Engineer: The target is an HPr domain-containing protein from Eubacteriales: MRSCKVQVKNPTGLHLRPAGNLCKEALKYKSMVTFNFNGGTANAKSVLSVLGACVKCGDEIELVCEGEDEEKALETLTSFIESGLGE

The starting minibinder is: SAFFELIAALAKNDFSELSKTYPEEFRDFINQLRADFAVLSDGDFEKALFRKKDEFLAKVRRKMNQ

Predicted structure:
Amino acid sequence: MRSCKVQVKNPTGLHLRPAGNLCKEALKYKSMVTFNFNGGTANAKSVLSVLGACVKCGDEIELVCEGEDEEKALETLTSFIESGLGE
Amino acid sequence: SAFFELIAALAKNDFSELSKTYPEEFRDFINQLRADFAVLSDGDFEKALFRKKDEFLAKVRRKMNQ
């Protein structure tokens, strides 16, 4: 299991478009991909879970990856989030 | 398209089993979302998504009890 704190910079936070982009990228990995935010845990592979977490612009999340490709998943997804999730 | 990517994510993960077991109900759900996506703002679409997701699950739940 590997984890990293990362800030969401998207102007809308993790809403429709950036949530979909995160989910699409997370689904490429065999590892579980979750994140902790505001006392809750969300499944990054579930677009409904990501939307329901209500992450806003500037919020920090703790990305957690666990599985056979956990290190690659964490590295790639952290970088993707830091770069603005394709926005 | 952004809509296609959303539907693929829903089918692949959120509703992977239900989309296969209840394909007609899932198709109806997707068709309603497609109509909303064409006309609603992103914020209004997100609200419609959650509402229609609940309607889809209610339909499936009723069929499970038959």
């Amino acid at each position: 299991m590997r984890s990293c704190k990362v800030q969401v910079k998207n102007p809308t936070g993790l809403h429709l478009r950036p949530a979909g982009n995160l989910c699409k990228e997370a689904l490429k990995y065999k590892s579980m991909v979750t994140f902790n935010f505001n006392g809750g845990t969300a499944n990054a592979k579930s677009v409904l879970s990501v939307l329901g977490a209500c992450v806003k612009c500037g919020d920090e999340i703790e990305l957690v990856c666990e599985g056979e490709d956990e290190e690659k998943a964490l590295e790639t997804l952290t970088s993707f989030i830091e770069s603005g999730l394709g926005e | 398209s952004a809509f296609f990517e959303l539907i693929a994510a829903l089918a692949k993960n959120d509703f992977s089993e239900l989309s296969k077991t209840y394909p007609e109900e899932f198709r109806d759900f997707i068709n309603q979302l497609r109509a909303d996506f064409a006309v609603l703002s992103d914020g209004d679409f997100e609200k419609a998504l959650f509402r229609k997701k609940d309607e889809f699950l209610a339909k499936v739940r009723r069929k499970m009890n038959q």

All structures and changes in binding here are computed predictions, not measurements.

Round 1 mutates the binder's asparagine 13 to tryptophan, alanine 35 to glycine and aspartate 44 to glutamate. Only Asn13 touches the target, at Leu27 and Lys45, hydrogen bonding to the latter's backbone. What happens?

Analyst: The set is predicted to be beneficial and becomes the reference, the design that further mutations build on. Trp13 gives up the hydrogen bond but spreads over the target's Leu27, Asn43, Lys45 and Ser46. Its broad ring may bury more surface, though its effect isn't isolated.

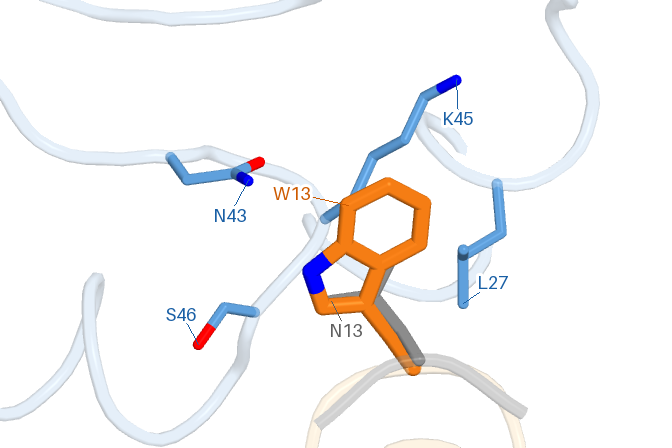
Asparagine 13 to tryptophan, with the old side chain gray, the new one orange, and target Leu27, Asn43, Lys45 and Ser46 blue. Throughout, dashed lines are the polar contacts of just the one model drawn; the discussion ignores those that don't recur across predictions.

Engineer: Round 2 returns tryptophan 13 to asparagine on that patch, with lysine 20 to glutamate and lysine 47 to isoleucine off the interface.

Analyst: This is a much poorer predicted binder. Asn13 recovers its old contacts, while binder Ala9 and Lys12 lose target Val47 and Leu27, respectively. The ring may help seat helix 1 in this particular pose, but the other mutations could contribute.

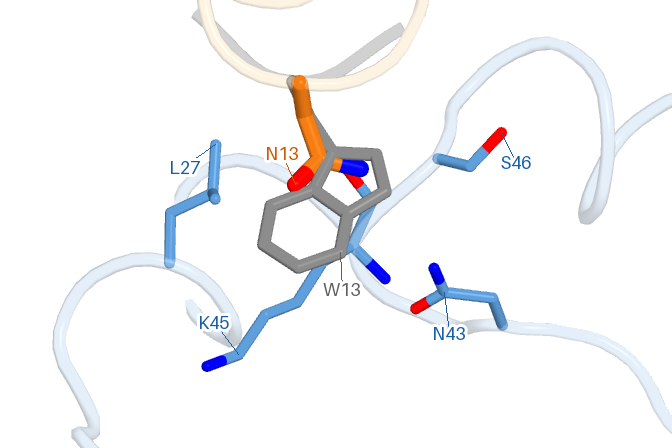
Tryptophan 13 to asparagine, beside target Leu27, Asn43, Lys45 and Ser46.

Engineer: Round 3 tries glutamate 5 to tryptophan, aspartate 14 to lysine and glutamate 46 to threonine. Glu5 forms a salt bridge with target Lys24. Asp14 hydrogen bonds to the target's Ser46 and the backbone of Val47 and Leu48, and Glu46 to its His15.

Analyst: They are predicted to be strongly deleterious, and the binder cannot be placed reliably. Aspartate can accept hydrogen bonds from backbone amides, which lysine's side chain cannot, so a lost anchor is one plausible cause.

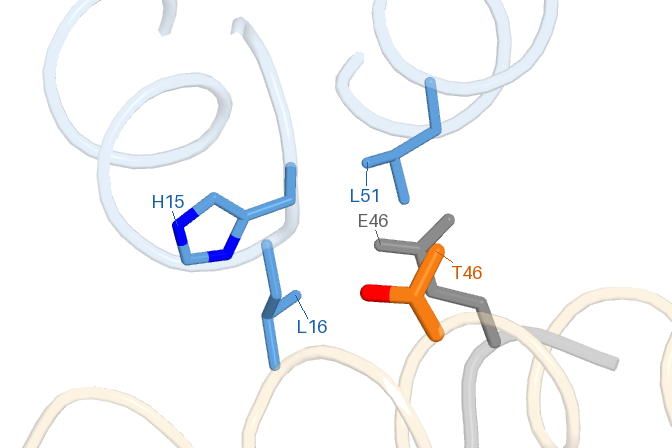
Glutamate 46 to threonine, with target His15, Leu16 and Leu51.

Engineer: Round 4 changes alanine 9 to lysine, leucine 10 to tyrosine and phenylalanine 50 to tyrosine. Between them, the originals cover target Val47, Leu48 and Leu51.

Analyst: Predicted binding is far poorer, with no dependable pose. Larger, more polar side chains probably fit this hydrophobic patch badly.

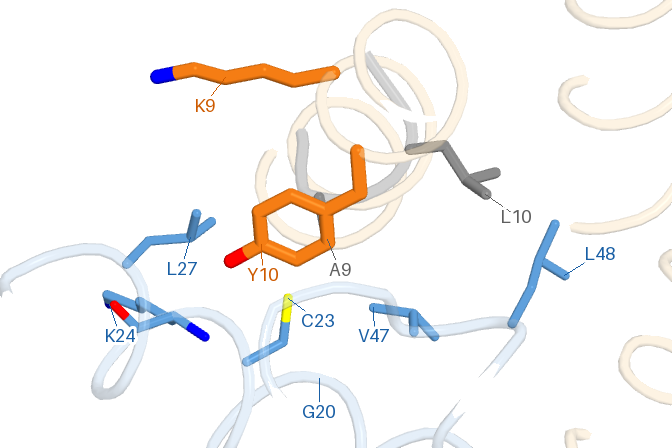
Leucine 10 to tyrosine and alanine 9 to lysine, with target Gly20, Cys23, Lys24, Leu27, Val47 and Leu48.

Engineer: What about round 5, alanine 11 to leucine, aspartate 36 to leucine and phenylalanine 37 to serine? None of the three steadily touches the target.

Analyst: The combination is predicted to be highly deleterious and leaves the pose uncertain. The contacts don't explain it; the two helix 2 mutations might disturb the binder's own fold.

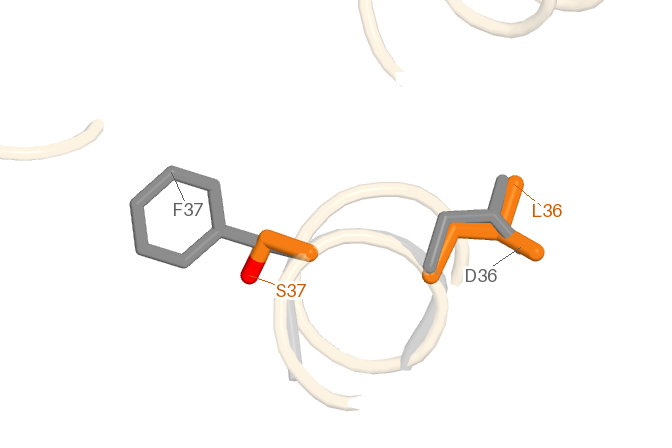
Phenylalanine 37 to serine and aspartate 36 to leucine, overlaid on the reference pose, with no target residue close enough to draw.

Engineer: Round 6 takes alanine 2 to aspartate, phenylalanine 45 to tryptophan and glutamate 46 to isoleucine. On the target, Ala2 meets Arg17, Phe45 meets Leu16, and Glu46 meets both His15 and Leu16.

Analyst: The result is a much poorer predicted binder, without a trustworthy placement. Isoleucine cannot keep the hydrogen bond to target His15, and tryptophan may crowd the neighbouring Leu16.

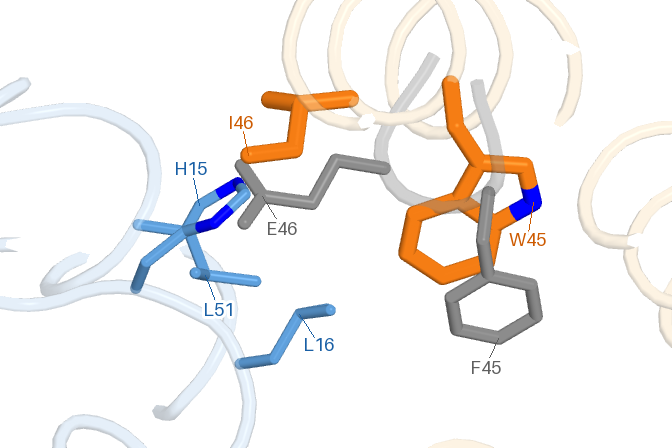
Glutamate 46 to isoleucine and phenylalanine 45 to tryptophan, near target His15, Leu16 and Leu51.

Engineer: Round 7 has lysine 12 to tryptophan, aspartate 42 to isoleucine and glutamate 46 to tryptophan. Lys12 rests on target Leu27, both acids on Leu16, and Glu46 also bonds to His15.

Analyst: These are predicted to be strongly deleterious, and no clear pose emerges. Putting bulky hydrophobic groups in place of helix 3's acids may sacrifice both fit and hydrogen bonding.

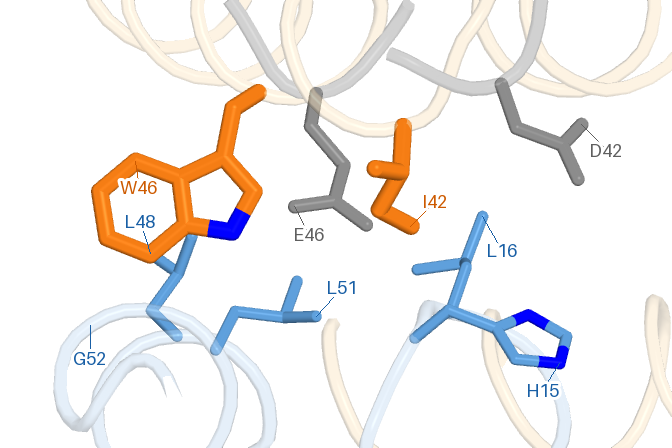
Glutamate 46 to tryptophan and aspartate 42 to isoleucine, with target His15, Leu16, Leu48, Leu51 and Gly52.

Engineer: Round 8 makes leucine 6 to glutamate and alanine 9 to glutamate, both against target Val47, plus phenylalanine 37 to serine off the interface.

Analyst: It is a poorer predicted binder. The pose shifts, Glu6 takes over Glu5's salt bridge to target Lys24, and Glu9 finds no steady partner. Binder Phe3 and Ile7 reach target Leu16, but Leu10 leaves target Leu48. The new charges probably suit the nonpolar valine poorly.

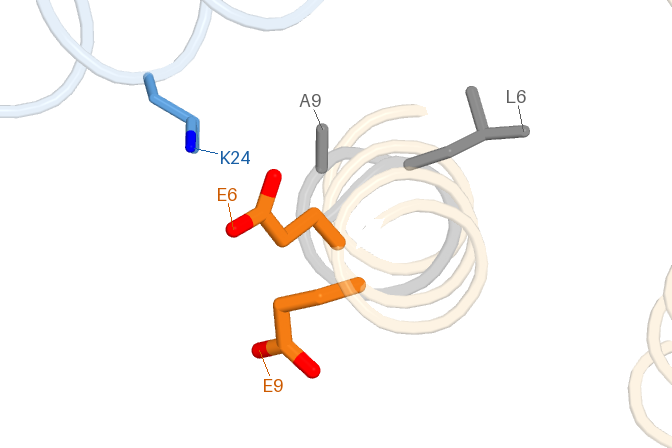
Leucine 6 to glutamate and alanine 9 to glutamate, with target Lys24 and the old binder overlaid on the new pose.

Engineer: Round 9 mutates tryptophan 13 to histidine, on the target's Leu27 patch, with glycine 35 to lysine and aspartate 54 to asparagine outside the interface.

Analyst: Predicted binding is much poorer. His13 keeps the same neighbours and hydrogen bonds to target Asn43, and Glu46 gains a bond to the backbone of target Leu16, but Lys12 leaves Leu27. Extra hydrogen bonds may not repay a smaller ring in this pose.

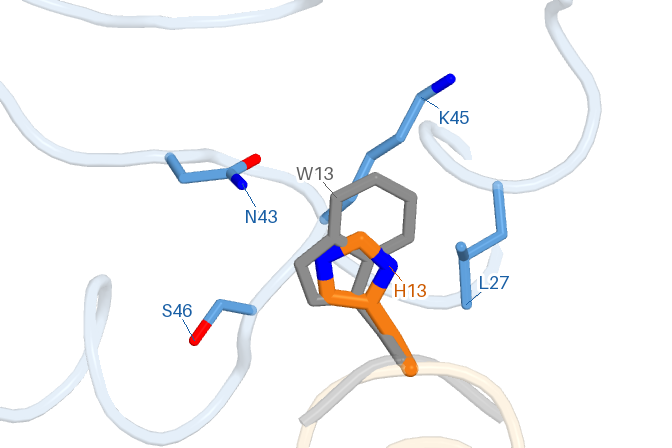
Tryptophan 13 to histidine, beside target Leu27, Asn43, Lys45 and Ser46.

Engineer: Round 10 tries tryptophan 13 to arginine on the same patch, with valine 39 to threonine and glycine 43 to glutamate, neither in steady contact.

Analyst: That too is predicted to be highly deleterious. Arg13 reaches only target Leu27 and Lys45. Binder Lys12 and Asp42 lose their contacts, while Phe37 picks up target Leu16. Reduced coverage with little compensation is a possible cause.

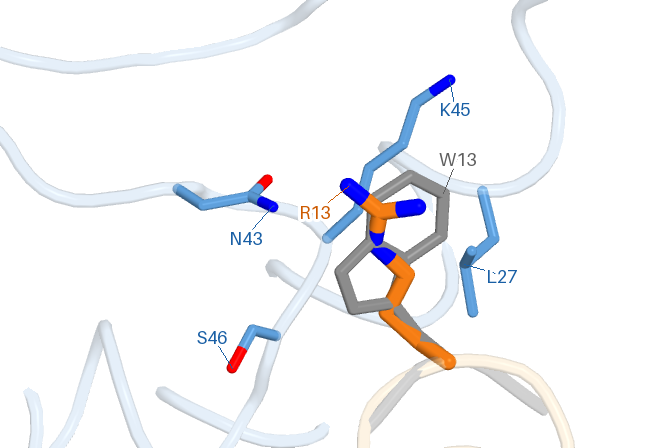
Tryptophan 13 to arginine, beside target Leu27, Asn43, Lys45 and Ser46.

Engineer: Round 11 combines leucine 6 to valine, tryptophan 13 to tyrosine and leucine 49 to lysine. The originals sit on the target's Val47, Leu27 patch and Leu48, respectively.

Analyst: This is a far poorer predicted binder, with its position unresolved. A charge against target Leu48 could be costly, though the smaller helix 1 side chains may matter too.

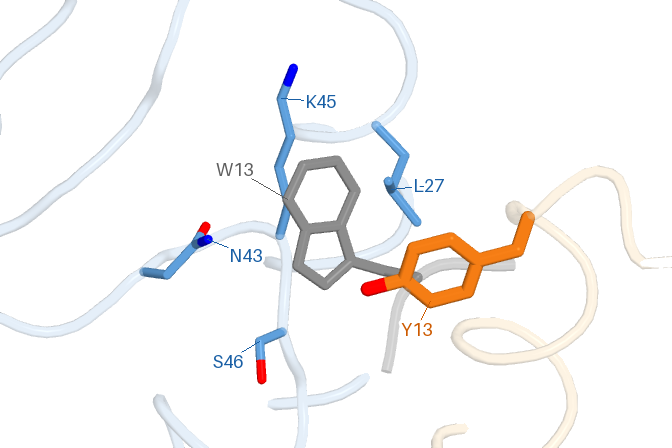
Tryptophan 13 to tyrosine, overlaid on the reference pose, with target Leu27, Asn43, Lys45 and Ser46.

Engineer: Round 12 brings glutamate 5 to lysine, leucine 10 to aspartate and leucine 49 to proline. Glu5 pairs with target Lys24, and both leucines touch target Leu48.

Analyst: The mutations are predicted to be strongly deleterious, with no reliable pose. Each is suspect: lysine faces a like charge, aspartate meets a nonpolar surface, and proline tends to break helices.

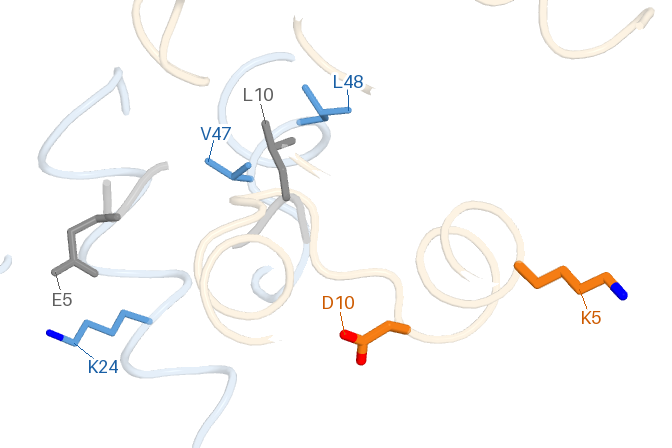
Leucine 10 to aspartate and glutamate 5 to lysine, overlaid on the reference pose, with target Lys24, Val47 and Leu48.

Engineer: Round 13 is leucine 10 to arginine, aspartate 42 to glycine and lysine 53 to arginine. On the target, Leu10 touches Val47 and Leu48, Asp42 touches Leu16, and Lys53 touches Leu48.

Analyst: A much poorer predicted binder results, and its placement is doubtful. Arginine may be hard to bury at position 10, and glycine may loosen helix 3.

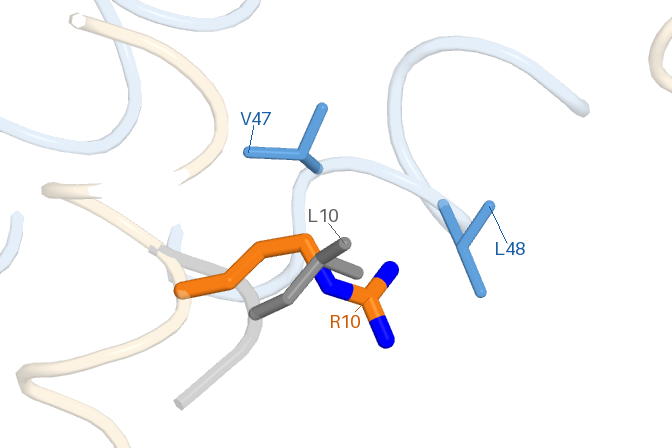
Leucine 10 to arginine, with target Val47 and Leu48.

Engineer: Round 14 changes glutamate 5 to tyrosine, leucine 6 to isoleucine and aspartate 42 to methionine. Their target partners are Lys24, Val47 and Leu16, respectively.

Analyst: The set is predicted to be very deleterious and yields no convincing pose. Removing two acids may weaken attraction to a target face bearing Arg17 and Lys24.

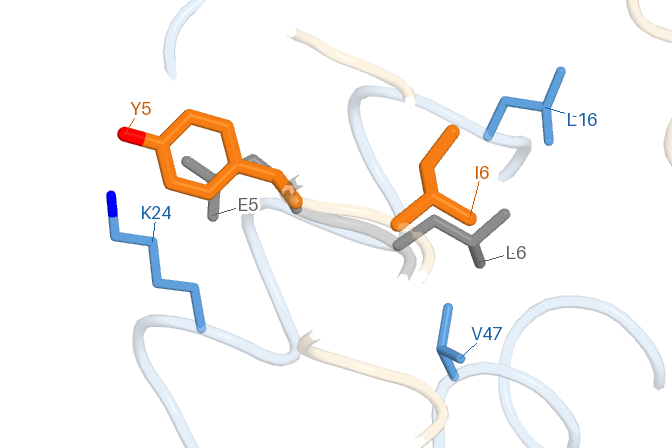
Glutamate 5 to tyrosine and leucine 6 to isoleucine, overlaid on the reference pose, with target Leu16, Lys24 and Val47.

Engineer: Round 15 makes alanine 9 to glycine and leucine 10 to arginine, both on target Val47, and glutamate 46 to leucine, at target His15.

Analyst: Predicted binding is again far poorer, with the pose undetermined. A buried charge and a lost histidine hydrogen bond would both fit earlier rounds.

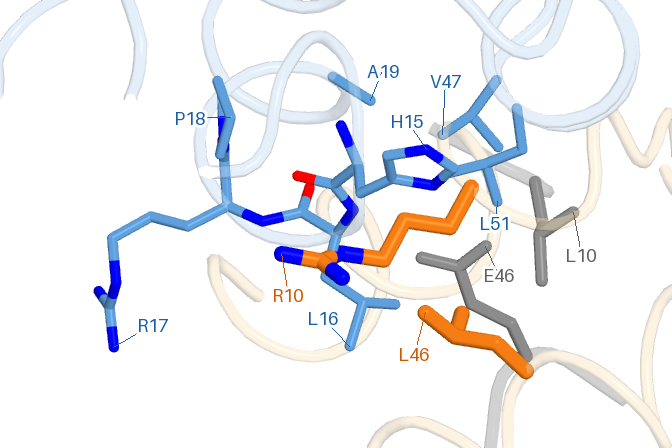
Glutamate 46 to leucine and leucine 10 to arginine, overlaid on the reference pose, with target residues including His15, Leu16, Val47 and Leu51.

Engineer: Round 16 tries aspartate 14 to valine, phenylalanine 15 to aspartate and lysine 53 to glutamate. All three originals touch target Leu48, and Asp14 bonds to the backbone there.

Analyst: They are predicted to be strongly deleterious, leaving no credible placement. Valine cannot supply those hydrogen bonds, and two new acids probably make poor neighbours for a leucine.

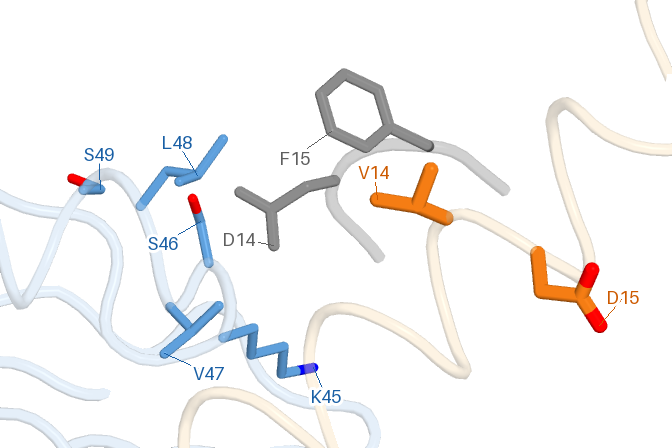
Aspartate 14 to valine and phenylalanine 15 to aspartate, overlaid on the reference pose, with target Lys45 through Ser49.

Engineer: Round 17 combines alanine 11 to leucine, tryptophan 13 to asparagine and lysine 20 to glutamate. Only Trp13 has steady contacts, on the target's Leu27 patch.

Analyst: This is a far better predicted binder and becomes the reference. The pose shifts, with Leu11 settling on target Val47 and Leu48 while Asn13 only grazes its patch. Phe3 gains target Leu16 and Arg17, and Leu6 moves from target Val47 to Lys24. Glu5's salt bridge and Ala9's contact disappear.

Leu11 plausibly supports a new seating of helix 1 that no longer needs tryptophan. Round 2 shares the other two mutations, which points toward Leu11, but it also alters binder position 47, so the comparison is imperfect. Round 5 shows that Leu11 does not rescue every combination.

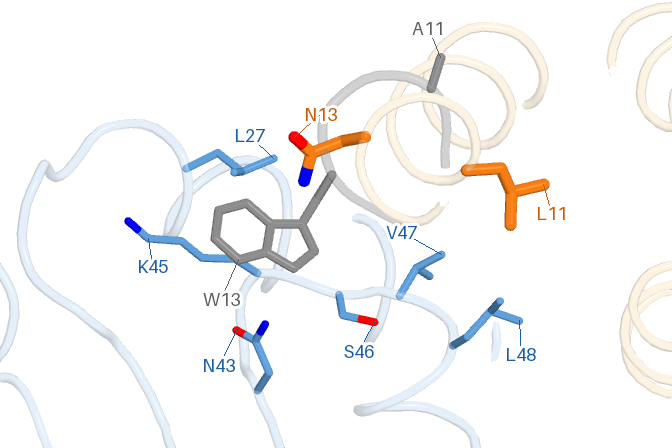
Tryptophan 13 to asparagine and alanine 11 to leucine, with target Leu27, Asn43 and Lys45 through Leu48.

Engineer: Round 18 takes phenylalanine 3 to aspartate, leucine 10 to phenylalanine and glutamate 46 to glycine. On the target, Phe3 now covers Leu16 and Arg17, Leu10 meets Gly20, Cys23 and Val47, and Glu46 bonds to His15 and the Leu16 backbone.

Analyst: The set is predicted to be highly deleterious. Asp3 forms a salt bridge with target Arg17 as Asp42 loses its own. Phe10 extends to target Lys24 and Leu27, Leu6 leaves that lysine, and Gly46 has no steady contact. The gains probably cannot offset the lost packing and hydrogen bonds.

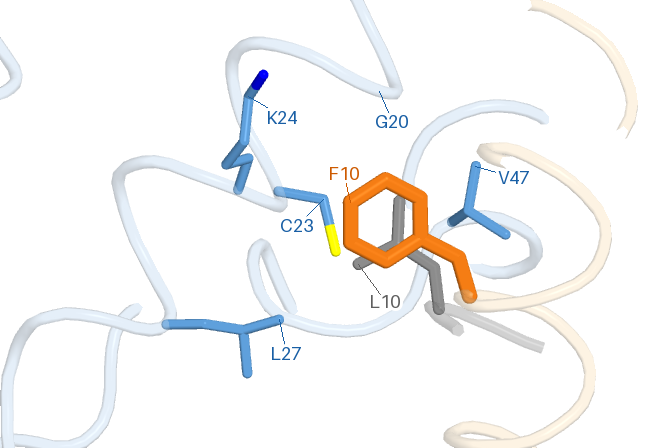
Leucine 10 to phenylalanine, with target Gly20, Cys23, Lys24, Leu27 and Val47.

Engineer: Round 19 has isoleucine 7 to glutamine, leucine 10 to alanine and phenylalanine 37 to tyrosine. Ile7 rests on target Leu16, Leu10 occupies the same site by Cys23, and Phe37 skims target Leu16 and Arg17.

Analyst: It is a much poorer predicted binder. Tyr37 hydrogen bonds to target Arg17, but Gln7 and Ala10 make only faint contact, and Asp14 loses its bonds to the target backbone. Weaker hydrophobic packing may unseat helix 1.

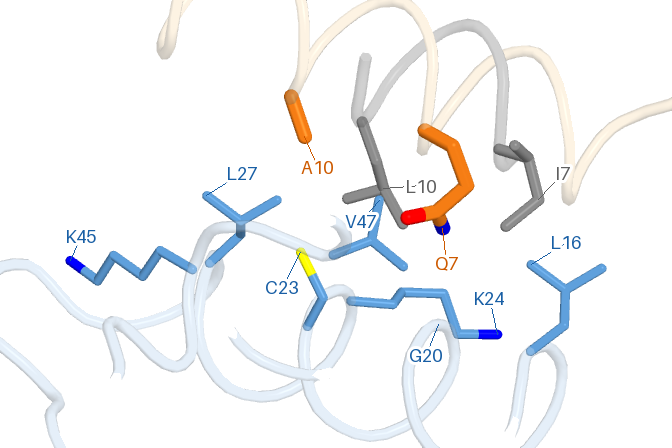
Leucine 10 to alanine and isoleucine 7 to glutamine, with target residues including Leu16, Gly20, Cys23 and Val47.

Engineer: Which design is best overall?

Analyst: The round 17 design, a far better predicted binder than the start. It carries alanine 11 to leucine, lysine 20 to glutamate, alanine 35 to glycine and aspartate 44 to glutamate: SAFFELIAALLKNDFSELSETYPEEFRDFINQLRGDFAVLSDGEFEKALFRKKDEFLAKVRRKMNQ

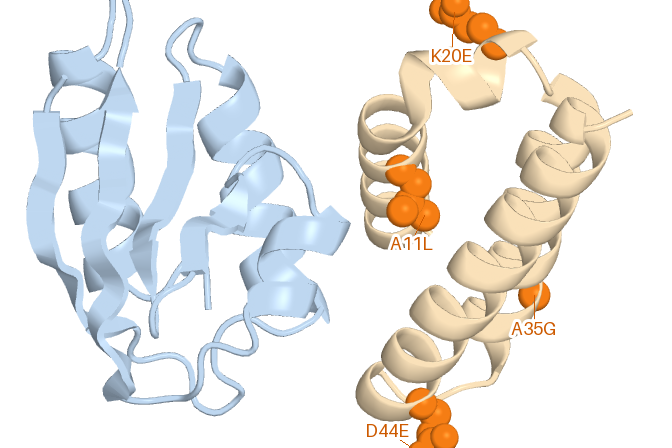
The final complex, with the target pale blue, the binder pale orange, and side chains that differ from the start as orange spheres.

Engineer: What does this target want from a binder?

Analyst: The predictions favor hydrophobic cover for its Val47, Leu48 and Leu51, supplied by binder Leu10, Leu11, Phe15, Leu49 and Phe50, with Lys53 alongside. Binder Phe3, Ile7 and Phe45 similarly cover target Leu16.

They also favor well-placed acids: Asp14 at the target's Ser46 and adjoining backbone, Glu46 at its His15 and Leu16 backbone, and Asp42 at its Arg17. Tryptophan at binder position 13 appears useful only in the earlier pose.

The predictions argue against charges on the hydrophobic patches, replacing Leu10, or trading away those acids. Because the mutations come in groups, each single-position preference remains an inference.